Engineer: The target is a bacterial YhcG N-terminal domain-containing protein, possibly just one domain of it.

Its sequence is: MKFEFLVNTIQQTHTALQQSAVTAINRHITIRNWLIGFYIVEYEQKGEDRATYGENLLQNLSERFDNKGLSCRNLKLFRQFYQTYPQIRRSLTAQLMLP

The starting minibinder, 94 residues long, is: SLKEEFIKELSEVLGDEEAAEELYEAAQAFEEVIKENYKENGASSPEEAFAKFAYLLLLMYIEEKIDDEEEAEKLYEKAEEAYEKMLEIIKKNQ

A model of the two together, with the target as the first chain:
């Protein structure tokens, strides 16, 4: 084994595994966003105290979280995401059953 | 290919081809279920349904990653332009 082969092998291994980890994280973020949209719609339909918040639901949620990823604008996108792509549920059933 | 066009458009919005490829791969994980059921989205074709899905992922990425509101608004505008361009490319390939 020459030094250049060692260098290239280590670099290729690092890049490939780091890319695989990024892909898995991005897939989980997509699932998270869909689930958040699902829960928002569920609360809007069946929440016991939903009348308390009415049209201010997403604003109240965003203020409680104080998190850029859960901003009012993002929460609106998550709700739209769920409402537009209900078929994603089929993917969640398969993926959540896998290690 | 449409994949190459998608990544090109995402890269132009994000200014980062690696980020564009990562976002496309995240969308691609759901491509089959979206395309097989594209009418549930109100889309005219499987490719249109997937394009809108990728566009929504892009909007959520911009909102989460870009702290400056003025910069984010510029990127949302570019994202909408990229989405419209992808719809035209898809239409021409159908």
């Amino acid at each position: 084994m020459k030094f250049e082969f060692l260098v290239n092998t280590i670099q290729q291994t690092h890049t490939a595994l780091q890319q695989s980890a990024v892909t898995a994280i991005n897939r989980h973020i997509t699932i998270r966003n869909w689930l958040i949209g699902f829960y928002i719609v569920e609360y809007e339909q069946k929440g016991e105290d939903r009348a308390t918040y009415g049209e201010n639901l997403l604003q109240n949620l965003s203020e409680r979280f104080d998190n850029k990823g859960l901003s009012c604008r993002n929460l609106k996108l998550f709700r739209q995401f769920y409402q537009t792509y209900p078929q994603i549920r089929r993917s969640l059933t398969a993926q959540l059953m896998l290690p | 290919s449409l994949k190459e066009e998608f990544i090109k458009e995402l890269s132009e919005v994000l200014g980062d081809e690696e980020a564009a490829e990562e976002l496309y791969e995240a969308a691609q994980a759901f491509e089959e279920v979206i395309k097989e059921n594209y009418k549930e989205n109100g889309a005219s074709s499987p490719e249109e349904a997937f394009a809108k899905f990728a566009y929504l992922l892009l909007l959520m990425y911009i909102e989460e990653k870009i702290d400056d509101e003025e910069e984010a608004e510029k990127l949302y505008e570019k994202a909408e332009e990229a989405y419209e361009k992808m719809l035209e490319i898809i239409k021409k390939n159908q």

Where is the site?

Analyst: It is mostly helical. Binder helix 2 lies along target N26, R27 and T30 and reaches Q87 and R90. Helix 3 covers the target's hydrophobic L77, F78, F81 and Y85, and helix 4 meets target R73. All structures and binding changes here are computed, not measured.

Engineer: Each design builds on the best so far, the parent sequence. Is complex formation favoured or disfavoured by E40S with F53L?

Analyst: Neither, as predicted, so the parent sequence stays. In helix 2, serine gives up a salt bridge to target R90 and only grazes Q87. In helix 3, leucine keeps target F81 and Y85 but loses I88.

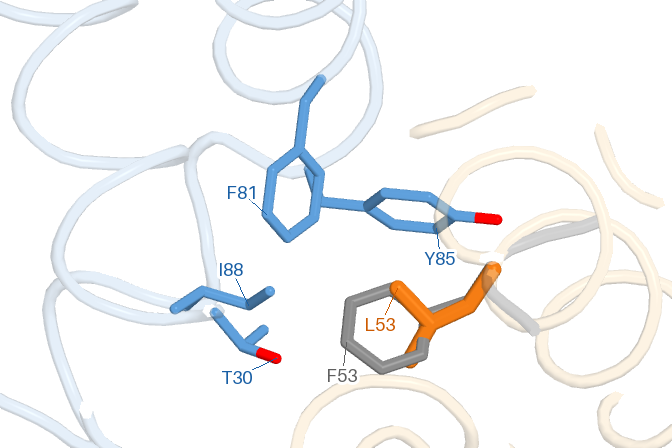
F53L near target F81, Y85 and I88, with the old side chain gray, the new one orange and target residues blue. These views use one predicted model apiece and draw its polar contacts as dashes; the text counts only contacts that most of the models share.

Engineer: Estimate whether E22V with E25K improves, impairs or maintains binding.

Analyst: It likely impairs predicted binding. In helix 2, E22 rests against target V22 and E25 hydrogen-bonds to target T23. The variant cannot be placed reliably, so its contacts offer no explanation.

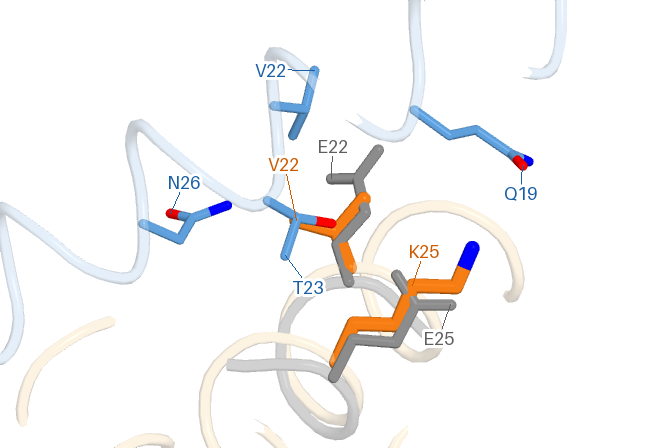
E22V and E25K near target Q19, V22, T23 and N26.

Engineer: Is the design with M60Q and E63T a poorer binder than the parent sequence?

Analyst: Yes, it is predicted to be far poorer. In helix 3, M60 nestles among target N33, L77, F78 and F81, while E63 forms a salt bridge with target K68. The new arrangement is uncertain, but losing hydrophobic packing, a charge pair or both could account for the drop.

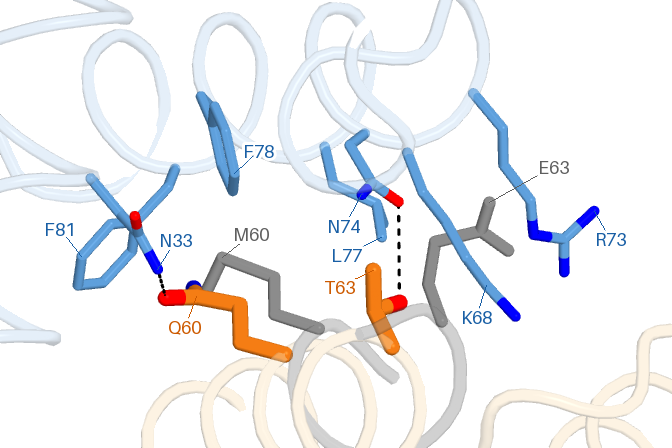
M60Q and E63T near target N33, K68, L77, F78 and F81.

Engineer: Does F53M favour or disfavour complex formation?

Analyst: The prediction favours it, and this becomes the parent sequence. Methionine keeps target F81 and Y85 and releases I88, while binder A26 and A29 gain contact with target T30. Leucine has the same local contacts, so methionine's flexibility may be what helps the helices settle.

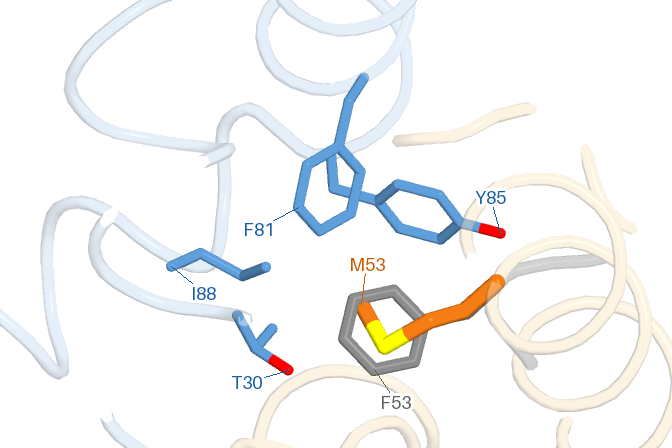
F53M near target T30, F81, Y85 and I88.

Engineer: What is your estimate for E40M?

Analyst: It likely impairs modelled binding. Methionine still touches target Q87 but cannot form the salt bridge with R90. The design containing E40S loses that bridge without an overall penalty, so the bridge is at most a partial explanation.

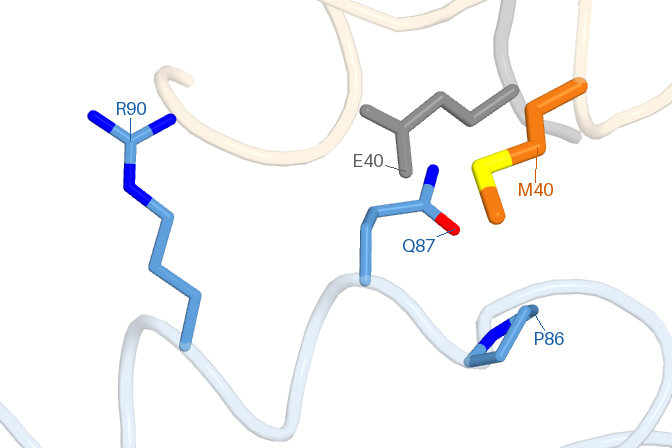
E40M near target P86, Q87 and R90.

Engineer: Does A26R make a poorer binder?

Analyst: No, a better one in the prediction, and it is carried forward. This helix 2 position keeps its backbone hydrogen bond to target T30, and arginine adds a hydrogen bond to target N26 and packing against I29. Its long stem and polar tip plausibly use surface that alanine cannot reach.

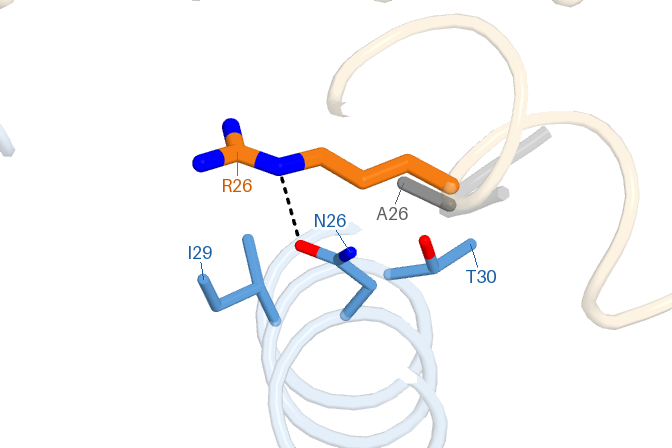
A26R near target N26, I29 and T30.

Engineer: Is complex formation favoured or disfavoured by E73R?

Analyst: Neither; computed formation is about the same. The helix 4 glutamate pairs with target R73, whereas the new arginine finds no lasting partner. That salt bridge appears dispensable, though the replacement is not kept.

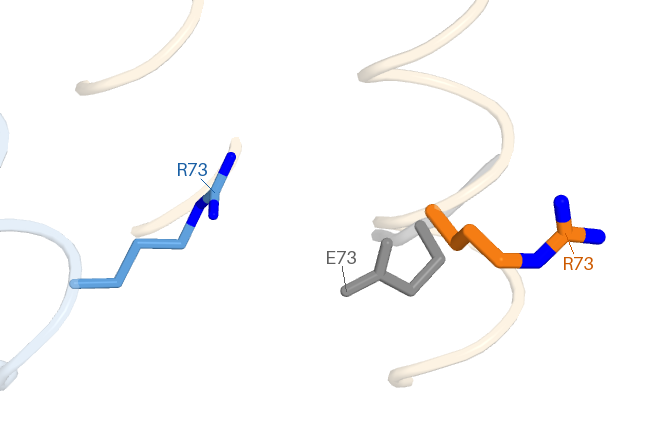
Binder E73R near target R73.

Engineer: Would E25Q with A29P improve, impair or maintain binding?

Analyst: The pair likely improves predicted binding, and both join the parent sequence. Binder Q25 keeps the hydrogen bond to target N26 but drops the one to Q19. Binder P29 stays against target R27, leaves T30 and gains a backbone hydrogen bond to Q95. Binder F30 also reaches target Q95, and binder L57 meets target F81. Proline may reshape helix 2, but neither replacement is tested alone.

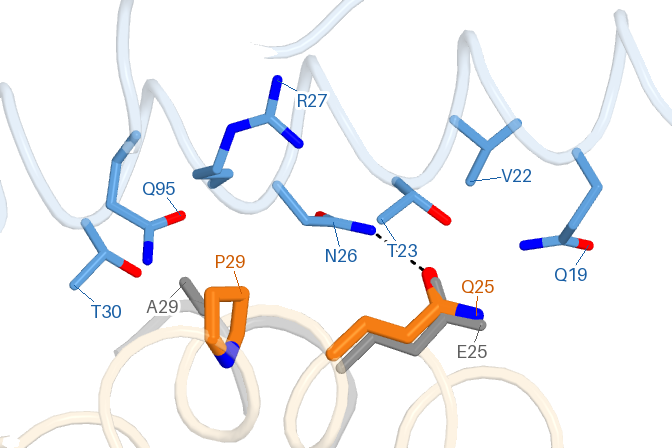
E25Q and A29P near target Q19, N26, R27, T30 and Q95.

Engineer: Is the design with L56M and L59I a poorer binder?

Analyst: No, it is modelled as equivalent, so the parent sequence stands. In helix 3, M56 extends beyond target F81 to Q80, T84 and Y85, while binder I59 keeps target L77. Touching more residues brings no net gain here.

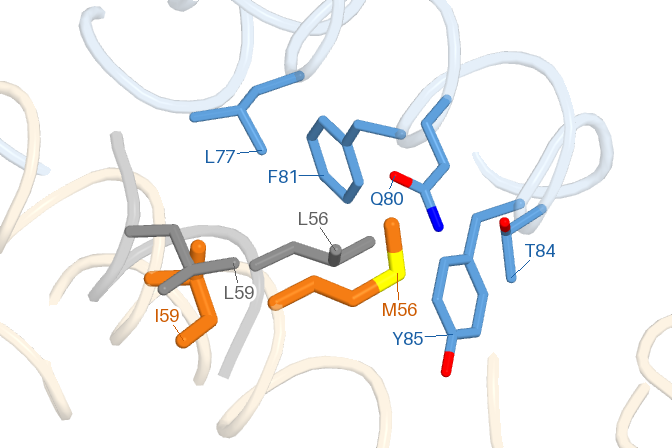
L56M and L59I near target L77, Q80, F81, T84 and Y85.

Engineer: Do R26V and E40G favour or disfavour the complex?

Analyst: They are predicted to disfavour it. Valine touches target N26 and R27 but lacks arginine's hydrogen bonds and its reach to I29. Glycine gives up target Q87 and R90 and may loosen the helix. Either replacement could be responsible.

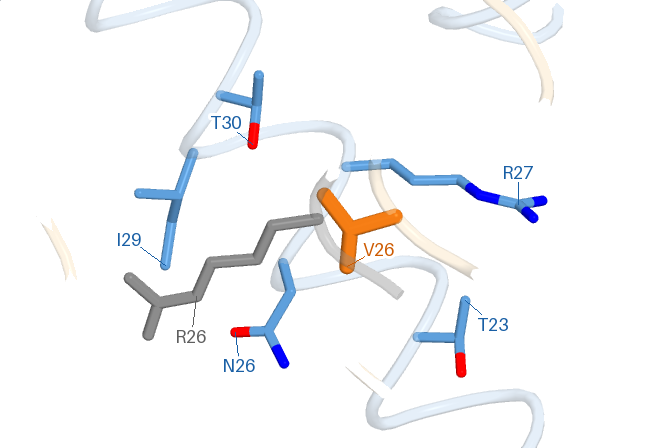
R26V near target N26, R27, I29 and T30.

Engineer: Estimate the effect of V33S with N37D.

Analyst: They likely maintain computed binding, and are not retained. In helix 2, serine trades packing against target Q87, I88 and S91 for a hydrogen bond to S91. Aspartate turns a hydrogen bond with target R90 into a salt bridge. The polar gains may offset the lost packing.

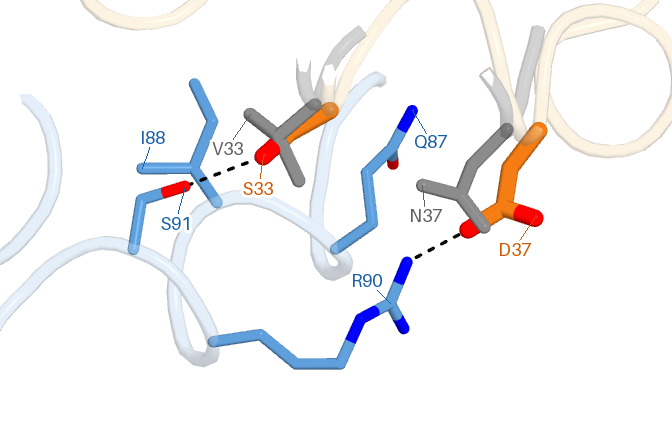
V33S and N37D near target Q87, I88, R90 and S91.

Engineer: Is the V33I design a poorer binder?

Analyst: No, it is expected to be equivalent, leaving the parent sequence unchanged. Isoleucine keeps target Q87 and S91 and exchanges I88 for R90, suggesting room for a slightly larger side chain.

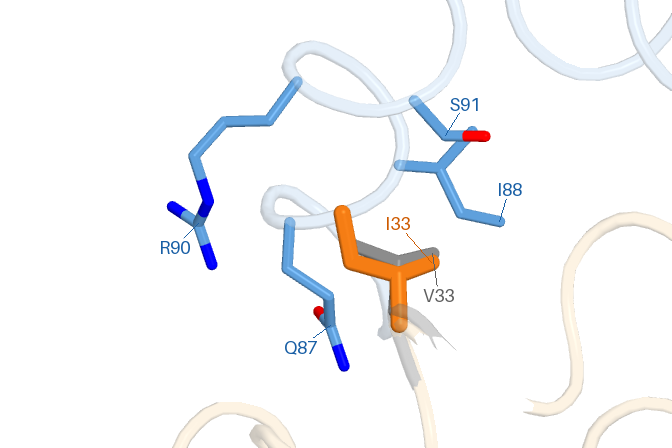
V33I near target Q87, I88, R90 and S91.

Engineer: Is complex formation favoured or disfavoured by E18K?

Analyst: Neither, by prediction, and it is not adopted. Neither side chain at this helix 2 position makes a sustained contact with the target, which probably explains why reversing the charge matters little.

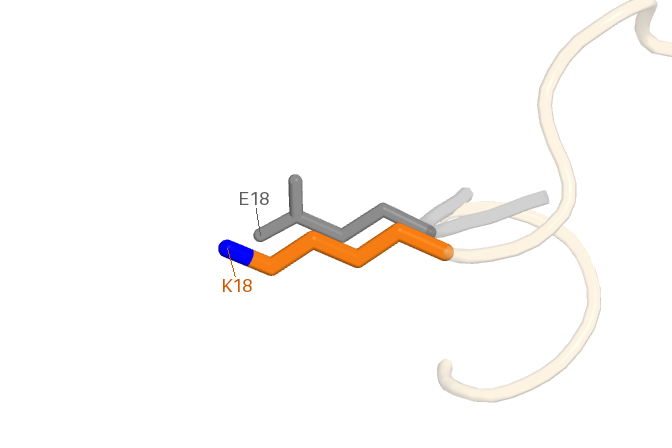
E18K, with no target residue close enough to draw.

Engineer: Would F30Y with E73A improve, impair or maintain binding?

Analyst: They likely impair predicted binding. Binder F30 lies against target T30, I31, I88 and Q95. Tyrosine loses the last two, touches S91 and hydrogen-bonds to the R27 backbone. Alanine removes the salt bridge to target R73. Since E73R loses that harmlessly, tyrosine is the likelier cause, though it is not isolated.

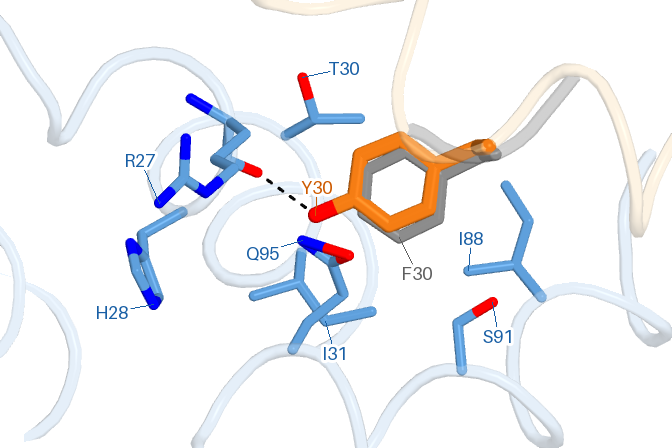
F30Y near target R27, T30, I31, I88, S91 and Q95.

Engineer: Do P29L and L59Y make a poorer binder?

Analyst: Yes, far poorer as modelled. Leucine touches target R27, T30 and I31 but loses the backbone bond to Q95. Binder R26 also loses its bond to target T30, and binder F30 leaves target I31. Tyrosine still meets target L77. Extra bulk at either position may disturb the fit.

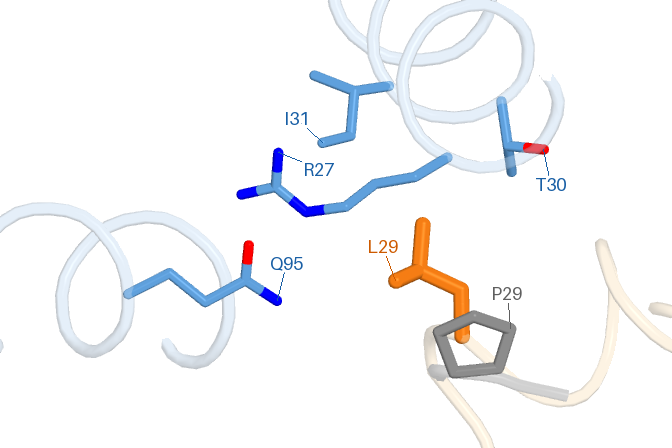
P29L near target R27, T30, I31 and Q95.

Engineer: Does L57N favour or disfavour the complex?

Analyst: It disfavours it in the prediction. The helix 3 leucine leans on target F81, whereas asparagine has no stable target contact. A small polar amide is probably a poor substitute beside that aromatic ring.

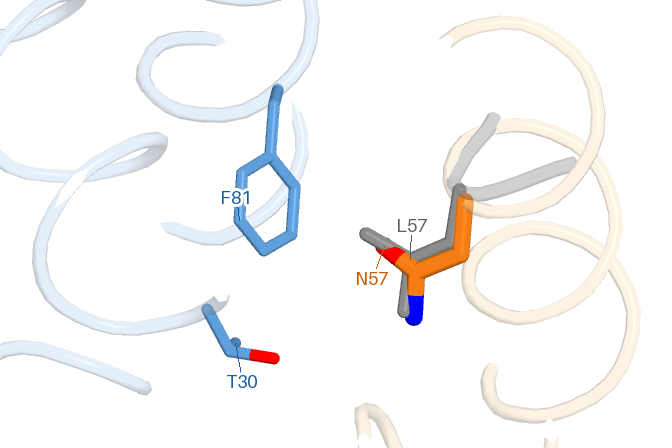
L57N near target T30 and F81.

Engineer: What do you estimate for R26F?

Analyst: It likely impairs computed binding, by a large margin. Phenylalanine preserves packing with target N26 and I29 and the backbone bond to T30, but loses the hydrogen bond to N26. Binder P29 and F30 also lose target Q95. Alanine and valine likewise lack that hydrogen bond, suggesting that arginine's polar, charged tip matters.

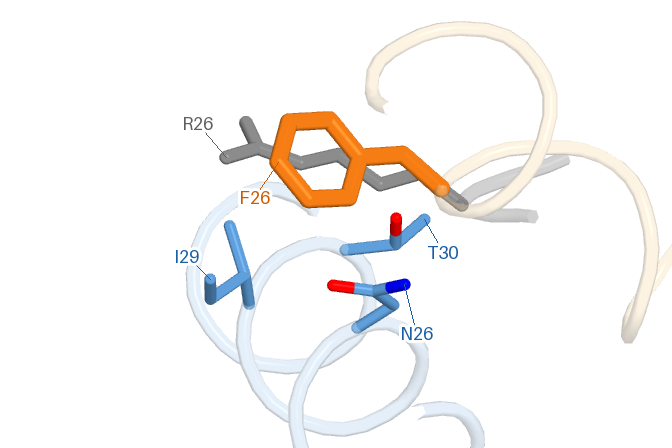
R26F near target N26, I29 and T30.

Engineer: Is the design with L59M and M60E a poorer binder?

Analyst: Yes, it is predicted to be much poorer. Binder M59 keeps target L77. Binder E60 hydrogen-bonds to target N33 and touches L77 and F78, but loses F81. Burying a charge there is probably costly. Both designs with a polar residue at 60 fare very badly, although each carries another replacement.

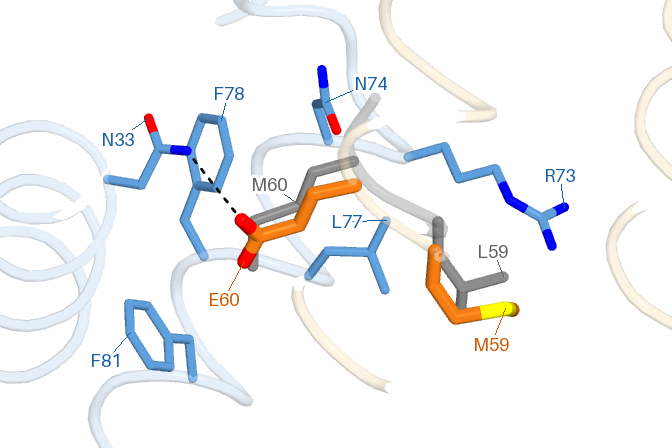
L59M and M60E near target N33, L77, F78 and F81.

Engineer: Is complex formation favoured or disfavoured by N37Y?

Analyst: Neither, as modelled. Asparagine touches target Q87 and hydrogen-bonds to R90, while tyrosine lies against both and makes a backbone hydrogen bond with Q87. The exchange seems even, and the parent sequence stays.

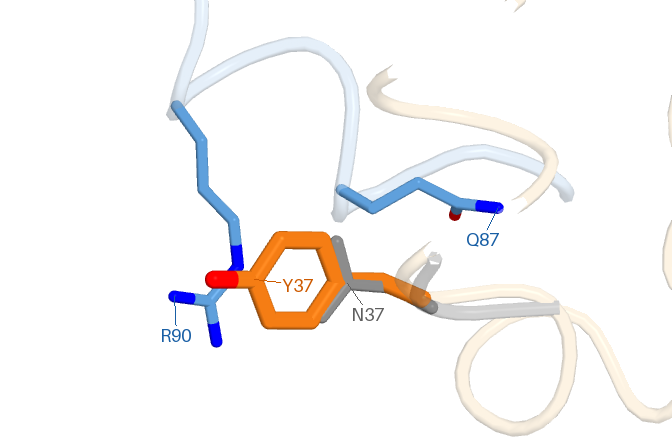
N37Y near target Q87 and R90.

Engineer: Which design is best overall?

Analyst: The one carrying E25Q, A26R, A29P and F53M. It is predicted to bind far better than the start, with a confidently modelled interface.

Its sequence is: SLKEEFIKELSEVLGDEEAAEELYQRAQPFEEVIKENYKENGASSPEEAFAKMAYLLLLMYIEEKIDDEEEAEKLYEKAEEAYEKMLEIIKKNQ

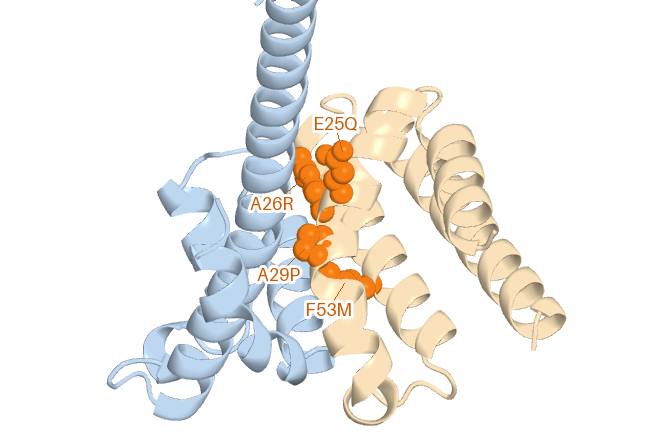
The final complex, with the target pale blue, the binder pale orange and side chains changed from the start as orange spheres.

Engineer: What does this target want from a binder?

Analyst: On helix 3, the predictions favour hydrophobic side chains against the target's L77, F78, F81 and Y85 patch: methionine at 53, leucine at 57 and methionine at 60. On helix 2, they favour arginine at 26, which both packs and hydrogen-bonds at target N26, along with the binder's Q25 and P29 pair. They also support keeping binder F30, E40 and E63, though the evidence for F30 and E63 comes from paired replacements.

Binder positions 18, 33, 37 and 73 tolerate at least some change. Avoid phenylalanine at 26, methionine at 40 and asparagine at 57, and probably polar residues at 60 or added bulk at 29 and 59 together.